# Fitting a helical minibinder to a copper-binding bundle from Algoriphagus

This site posed a problem of mixed chemistry: a binder had to cover small alanines and greasy isoleucine and methionine side chains while accommodating the charged residues scattered among them. The target was a four-helix bundle copper-binding protein from Algoriphagus, and the binder was an 89-residue helical design.

Target sequence: MNTVNKITSSLIESCELCIDACVRCIDSCKGKPGMADCIKYCERCVDSCKDCIAANESSSLDRAVAMQHCVDACYNCAKECEKHEHDACIKCAEACRACIAECEMMLA

Starting binder: SKIRKVNREYWRRQREINKFFVKKKRELKRIHREKMEKAKEKGLEKEMEKLQEEFEERLLEIHEEKKKQRSEVREKYKEIRKKVRKALQ

Predicted starting complex, target first:
């Protein structure tokens, strides 16, 4: 059994789910007044999660940096999304915080 | 509001679970490093292999336990939110 691969796969899966939730949140917020910050943070979070996936799939030397950047982006995204009671925002915040939890465990 | 208070408590509980398991992993790594260094100083290659296997097994166990505890809290708070919302109707 390859424990490192299972844990890395769990992190990648969490990043993929976070990307999906953020994209859905962006689509839900388009055209609505007061949601520009939410869209901005979700877009940045998507980019960071993609970088985190790529770094972990290739076992990049920058893996730890990508994971820390992902934590920061997901945190900012979750904080913004939690201000709203819209279902897409709540689901996005949950996915972001789950992704943070995976990255922080890996970095520990 | 009652829902806002419930959500704050939910996020607090989730943060506490994350902190607990990060600390648990760090302690596991510290103990593993000490055992591995002692075995290396004595040239005990088979012991080092055994220690590495036990360490990796334990890492997977705590990772899975963390996911389970986070999931349990999430389900508990889904039910709490349902009850609070129903009471507000």
């Amino acid at each position: 059994m390859n424990t490192v691969n299972k844990i890395t796969s769990s992190l990648i899966e969490s990043c993929e789910l976070c990307i999906d939730a953020c994209v859905r949140c962006i689509d839900s917020c388009k055209g609505k007044p007061g949601m520009a910050d939410c869209i901005k943070y979700c877009e940045r979070c998507v980019d960071s999660c993609k970088d985190c996936i790529a770094a972990n799939e290739s076992s990049s030397l920058d893996r730890a940096v990508a994971m820390q950047h992902c934590v920061d982006a997901c945190y900012n995204c979750a904080k913004e999304c939690e201000k709203h009671e819209h279902d897409a925002c709540i689901k996005c915040a949950e996915a972001c915080r789950a992704c943070i939890a995976e990255c922080e465990m890996m970095l520990a | 509001s009652k829902i806002r208070k419930v959500n704050r408590e939910y996020w607090r509980r989730q943060r506490e679970i994350n902190k607990f398991f990060v600390k648990k992993k760090r302690e596991l790594k510290r103990i593993h490093r000490e055992k591995m260094e002692k075995a290396k100083e004595k040239g005990l290659e088979k012991e080092m292999e055994k220690l590495q296997e036990e360490f990796e097994e334990r890492l997977l166990e705590i990772h899975e336990e963390k996911k389970k505890q986070r999931s349990e809290v999430r389900e508990k708070y889904k039910e709490i939110r349902k009850k609070v919302r129903k009471a507000l109707q």

All structures and binding outcomes here came from computational prediction, not measurement. At each step, a script made substitutions in the working design, meaning the best binder so far, and the variant was compared with it.

## Step 1: Asn18→Ser, Ile62→Leu

Serine in place of Asn18, with leucine in place of Ile62, weakened predicted binding. On the binder's first helix, Asn18 had touched target Ala101 and hydrogen-bonded to Glu104; on the second, Ile62 had rested against target Met105. The variant could not be placed reliably, so neither substitution could be singled out.

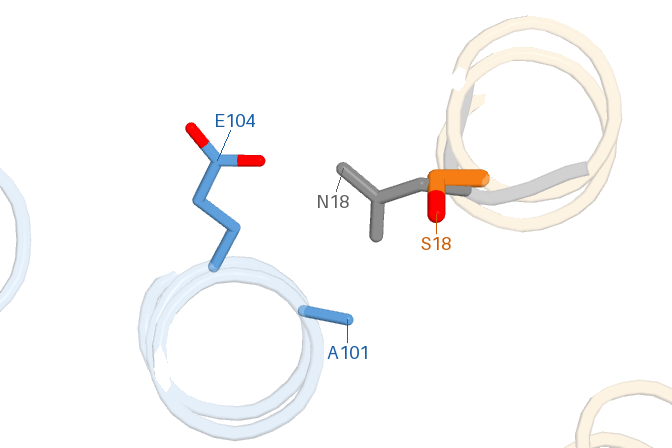
Serine in place of Asn18 near target Ala101 and Glu104, overlaid on the earlier pose, with the old side chain gray, the new one orange and target residues blue. Throughout, dashed lines are the polar contacts of just the one model drawn; only those that persist from model to model count as bonds in the text.

## Step 2: Leu60→Phe, Lys67→Glu

Phenylalanine in place of Leu60, with glutamate in place of Lys67, was notable for leaving predicted binding about the same. The ring kept leucine's contact with target Lys6 and added Thr3. Glu67 lost the hydrogen bond to target Ser10 and sat near the like-charged Glu102, which gained a salt bridge from binder Lys66. Gains and losses may have cancelled.

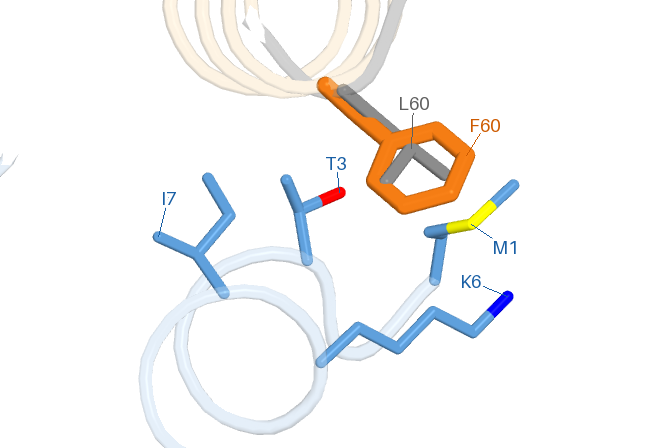
Phenylalanine in place of Leu60, near target Met1, Thr3, Lys6 and Ile7.

## Step 3: His63→Ile

In the model, isoleucine in place of His63 appeared to compromise binding. Histidine had lain against target Ile7 and hydrogen-bonded to Glu102. No dependable pose emerged, but isoleucine offers neither a flat ring nor a polar group, and either might have mattered.

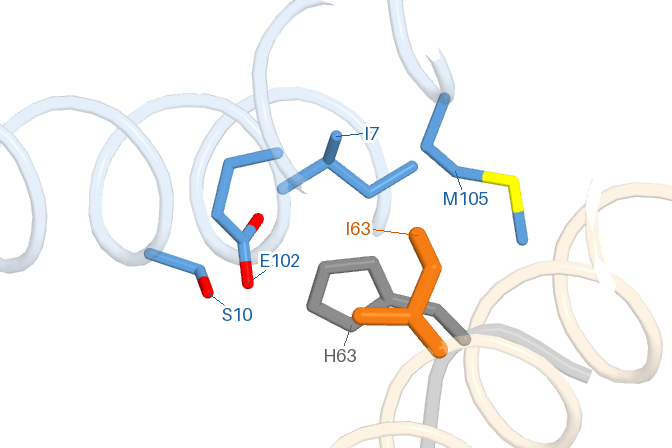
Isoleucine in place of His63, near target Ile7, Ser10, Glu102 and Met105.

## Step 4: Glu56→Gln

With glutamine in place of Glu56, predicted affinity probably sank far below the working design's, and the pose became uncertain. Glu56 had only leaned on target Thr3, which hardly explained the loss. Because glutamine is similar in shape, the negative charge may have mattered.

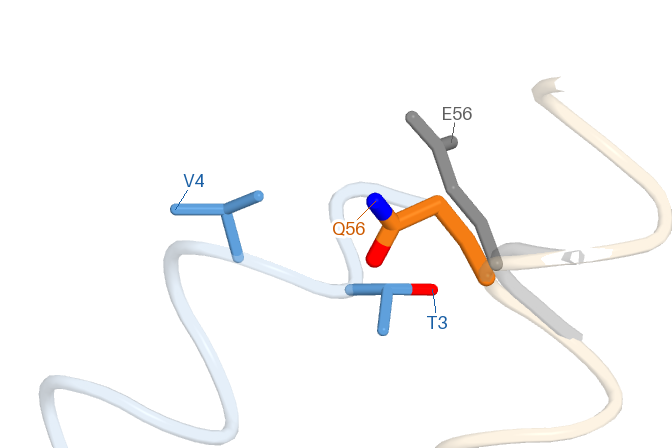
Glutamine in place of Glu56, overlaid on the earlier pose near target Thr3 and Val4.

## Step 5: Arg26→Met, Leu60→Gln

Methionine in place of Arg26 and glutamine in place of Leu60 greatly weakened predicted binding, leaving no trustworthy pose. Arg26 had only grazed target Ala108, while Leu60 had lain against target Lys6. Position 60 may have preferred a nonpolar residue, since phenylalanine had been tolerated, but losing Arg26 could also have been responsible.

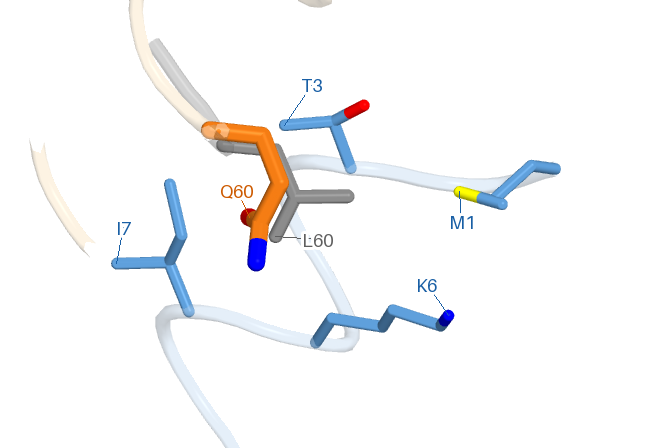
Glutamine in place of Leu60, overlaid on the earlier pose near target Thr3, Lys6 and Ile7.

## Step 6: Trp11→Tyr

Tyrosine in place of Trp11 deserved a look, because it greatly improved predicted binding. On the first helix, tryptophan had spanned target Glu82, Ala93, Glu94 and Arg97; tyrosine kept only the last two. Binder Lys66 gained contact with target Met105, while binder His63 and Arg74 lost their polar links to target Glu102 and Glu94. These contacts did not explain the gain, though a smaller ring may have let the helices settle better. This became the working design.

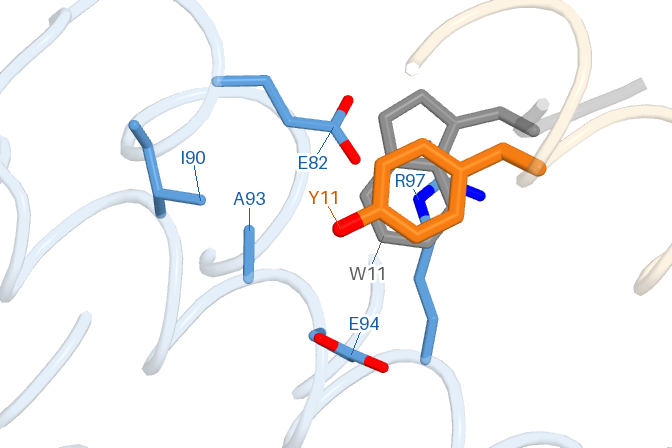
Tyrosine in place of Trp11, near target Glu82, Ile90, Ala93, Glu94 and Arg97.

## Step 7: Arg26→Val, Lys67→Glu

Valine in place of Arg26, with glutamate in place of Lys67, appeared to compromise modelled binding severely, and no reliable pose remained. Both original residues had only brushed the target, Arg26 at Ala108 and Lys67 at Ser10 and Glu102. Repulsion from Glu102 was possible, but Glu67 had been tolerated in step 2. Valine's poor fit in helices was another suspect.

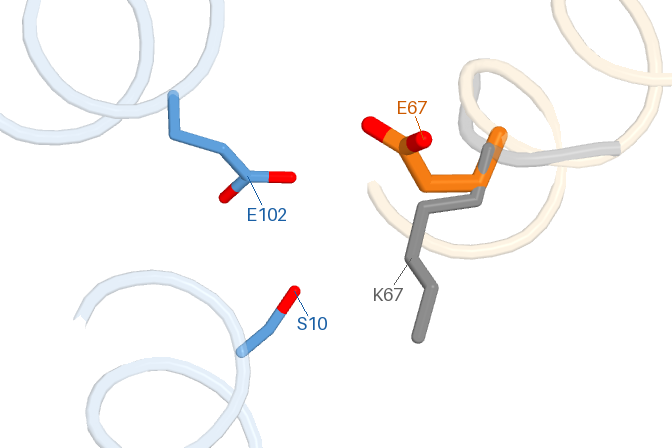
Glutamate in place of Lys67, overlaid on the earlier pose near target Ser10 and Glu102.

## Step 8: Tyr10→Phe, Phe21→Leu

With phenylalanine in place of Tyr10 and leucine in place of Phe21, computed affinity probably fell far below the working design's. Removing the hydroxyl ended a hydrogen bond to target Glu94, which the ring now scarcely reached. Leu21 likewise lost most of the contact with target Met105. A new salt bridge from binder Lys66 to target Glu102 evidently did not compensate.

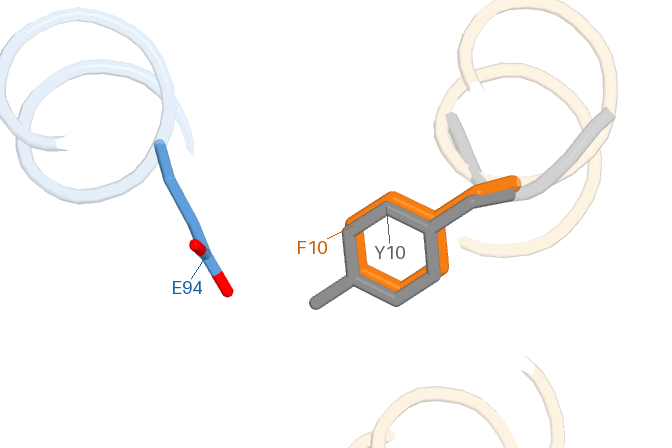
Phenylalanine in place of Tyr10, beside target Glu94.

## Step 9: Val22→Ile, Glu56→Tyr

Isoleucine in place of Val22 and tyrosine in place of Glu56 sharply weakened predicted binding. Tyr56 reached target Val4 as well as Thr3, but the binder shifted. Position 22 lost its hold on target Met105 and Ala108, and binder Tyr11 left target Glu94 and Arg97. The extra bulk may have levered the first helix away.

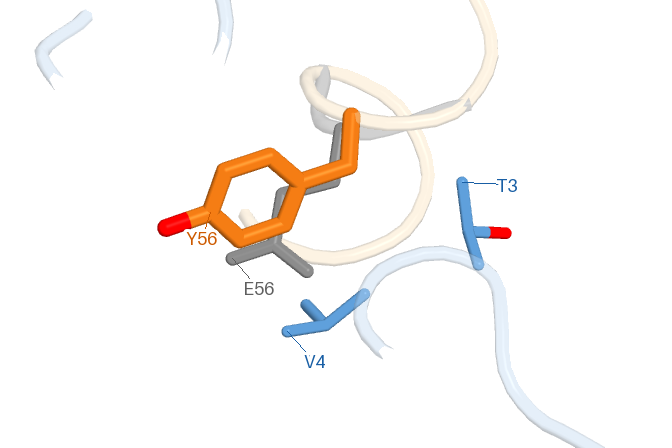
Tyrosine in place of Glu56 near target Thr3 and Val4, with the old binder overlaid on the new pose.

## Step 10: Lys29→Ile, Arg70→Trp

Isoleucine in place of Lys29, with tryptophan in place of Arg70, was instructive because it badly impaired predicted binding. Trp70 pressed on target Arg97, Ala98 and Ala101, which arginine had only skimmed. However, Ile29 could not keep lysine's hydrogen bond to the backbone of Ala108, the target's last residue, and binder Tyr11 lost target Glu94. Either the missing bond or crowding by the ring could have been responsible.

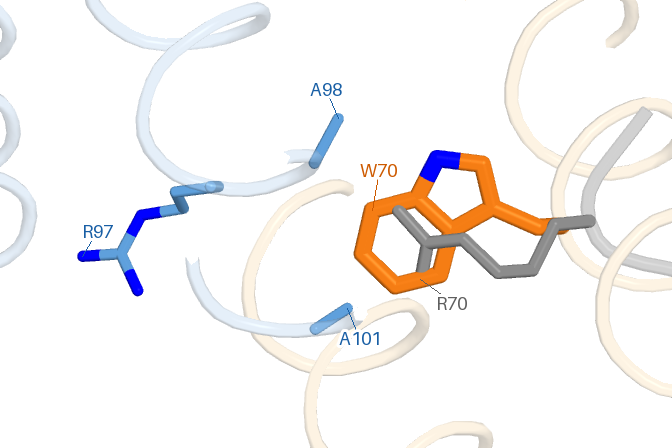
Tryptophan in place of Arg70, near target Arg97, Ala98 and Ala101.

## Step 11: His63→Tyr, Lys66→Phe

In the prediction, tyrosine in place of His63 and phenylalanine in place of Lys66 appeared to boost binding. Tyr63 kept histidine's contacts with target Ile7 and Met105 and added hydrogen bonds to the backbone of Met105 and Met106. Phe66 gave up a hydrogen bond to the target's Ala101 backbone and lay against Ala101 and Met105. Aromatic rings plausibly suited this nonpolar patch, and both were carried forward.

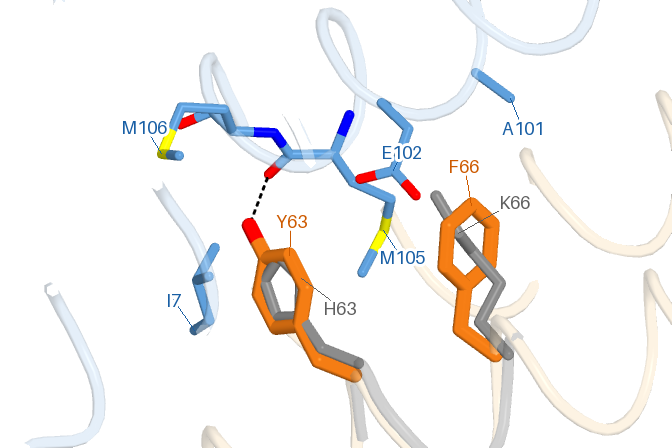
Tyrosine in place of His63 and phenylalanine in place of Lys66, near target Ile7, Ala101, Met105 and Met106.

## Step 12: Lys78→Arg, Leu88→Arg

With arginine in place of both Lys78 and Leu88, predicted affinity probably stayed level. These second-helix positions had made no lasting target contact, and now formed salt bridges with target Glu94 and Glu85, respectively. Binder Tyr10 lost its hydrogen bond to target Glu94. Exposed salt bridges compete with water, which may explain the lack of benefit.

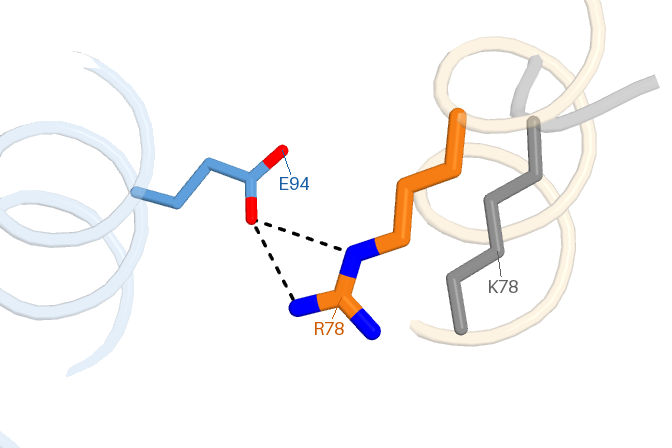
Arginine in place of Lys78, beside target Glu94.

## Step 13: Asn18→Leu, Phe20→Tyr

Leucine in place of Asn18 and tyrosine in place of Phe20 left predicted binding essentially unchanged. Leu18 kept the contact with target Ala101 and added Glu104, while position 20 stayed out of the interface. Position 18 apparently did not need a polar side chain here.

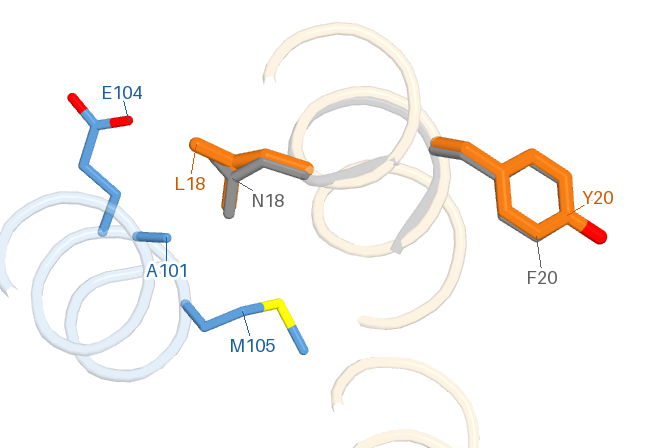
Leucine in place of Asn18 and tyrosine in place of Phe20, with target Ala101, Glu104 and Met105.

## Step 14: Glu56→Met, Phe66→Ile

Methionine in place of Glu56, with isoleucine in place of Phe66, merited attention because it greatly impaired predicted binding. Position 56 traded a backbone hydrogen bond with target Thr3 for simple contact. Ile66 held target Met105 but lost Ala101, and binder Val22 lost target Ala108. The result fit the earlier sensitivity of Glu56, although the missing ring may have contributed.

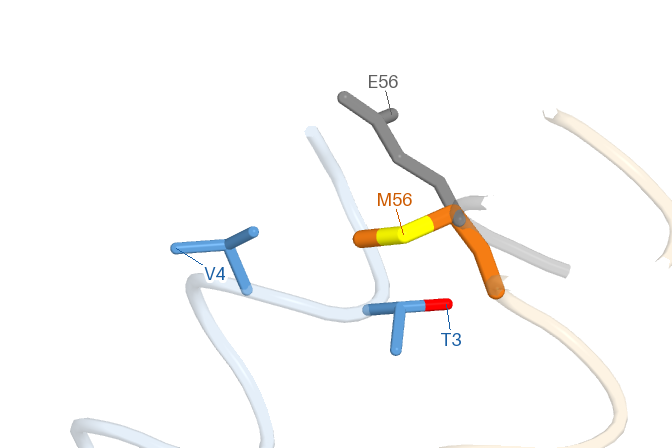
Methionine in place of Glu56, near target Thr3 and Val4.

## Step 15: Glu61→Lys, Lys78→Arg

Lysine in place of Glu61 and arginine in place of Lys78 appeared neutral in the model. Position 61 had no stable target contact with either charge. Arg78 again paired with target Glu94, but binder Tyr10 lost its bond to that glutamate and binder Arg4 its bridge to target Glu85. The polar contacts seemed merely to have been reshuffled.

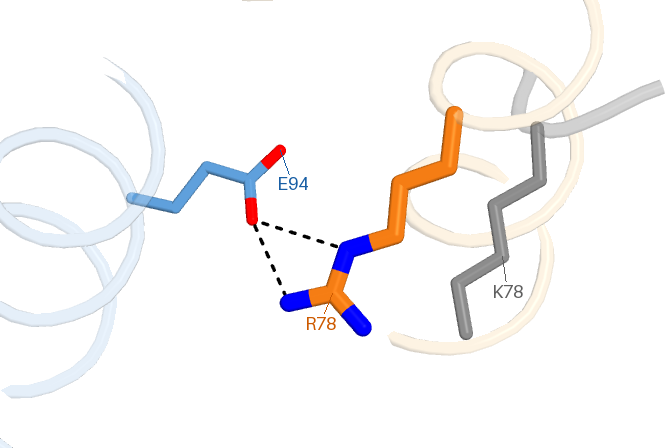
Arginine in place of Lys78, shown with target Glu94.

## Step 16: Tyr11→Phe, Arg15→Val

With phenylalanine in place of Tyr11 and valine in place of Arg15, expected affinity probably matched the working design's. The ring's contacts spread from target Arg97 to include Glu82, Ile90, Ala93 and Glu94, while Val15 gave up arginine's salt bridge to target Glu104. The hydroxyl seemed dispensable, unless the two changes offset each other.

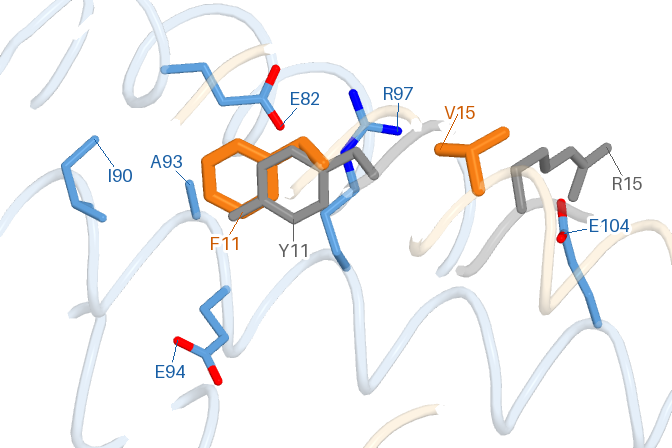
Phenylalanine in place of Tyr11 and valine in place of Arg15, near target Glu82, Ile90, Glu94, Arg97 and Glu104.

## Step 17: Tyr63→Leu

Leucine in place of Tyr63 weakened predicted binding. It still touched target Ile7 and Met105 but lost the hydrogen bonds to the Met105 and Met106 backbone, and binder Glu56 lost its bond to target Thr3. Together with step 3, this suggested that position 63 favored a ring with a polar group.

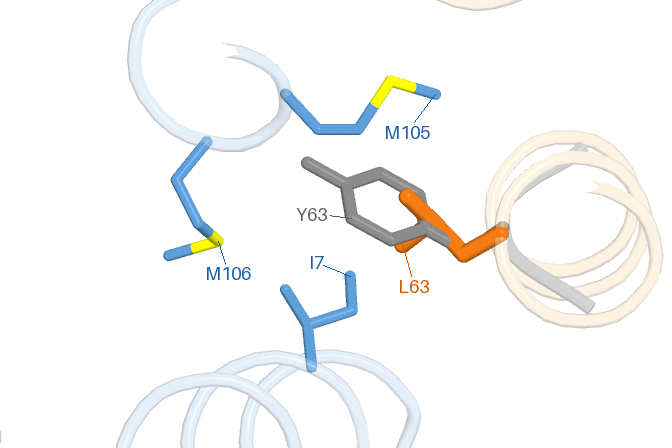
Leucine in place of Tyr63, near target Ile7, Met105 and Met106.

## Step 18: Phe21→Ser, Lys25→Val

Serine in place of Phe21, with valine in place of Lys25, was worth a look because it improved predicted binding. Ser21 largely let go of target Met105. Val25 settled against that methionine, giving up lysine's hydrogen bonds to the backbone of target Met105, Met106 and Ala108. Further along, binder Asn7 and Tyr10 gained contact with target Ile90, though Tyr10 lost its hydrogen bond to target Glu94. The smaller pair may have let the helix reseat, and both were kept.

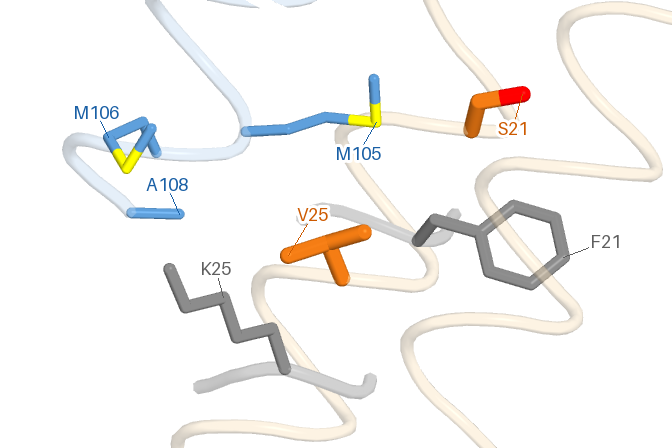
Serine in place of Phe21 and valine in place of Lys25, near target Met105, Met106 and Ala108.

## What the predictions favored

The best design carried Tyr11, Ser21, Val25, Tyr63 and Phe66. Its modelled interface was confident, and it was predicted to bind far better than the starting design.

Final binder: SKIRKVNREYYRRQREINKFSVKKVRELKRIHREKMEKAKEKGLEKEMEKLQEEFEERLLEIYEEFKKQRSEVREKYKEIRKKVRKALQ

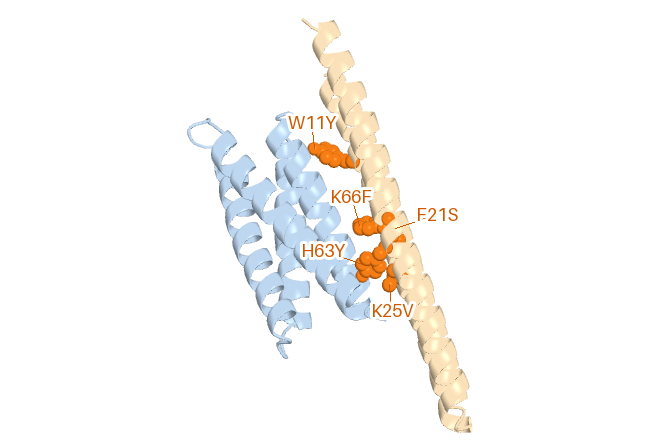
The final complex, with the target pale blue, the binder pale orange and side chains that differ from the start as orange spheres.

The predictions favored nonpolar cover around target Ile7, Ala101 and Met105, supplied by binder Val22, Val25, Tyr63 and Phe66. Tyrosine beat leucine at position 63, although its hydrogen bonds did not persist in the final model. Near target Ile90 and Ala93, position 11 did best with a single aromatic ring, beside Tyr10. Around these patches, binder Lys29 bonded to the target's terminal backbone, Arg70 and Arg74 paired with target Glu94, and nonpolar Leu60 covered target Thr3 and Lys6.

The changes to avoid were tryptophan at 11, aliphatic residues at 63 and any tested replacement of Glu56. Replacing Arg26 or Lys29, or enlarging residue 22 or 70, also looked risky, though these were only tried in pairs. Extra salt bridges at the rim brought no predicted gain.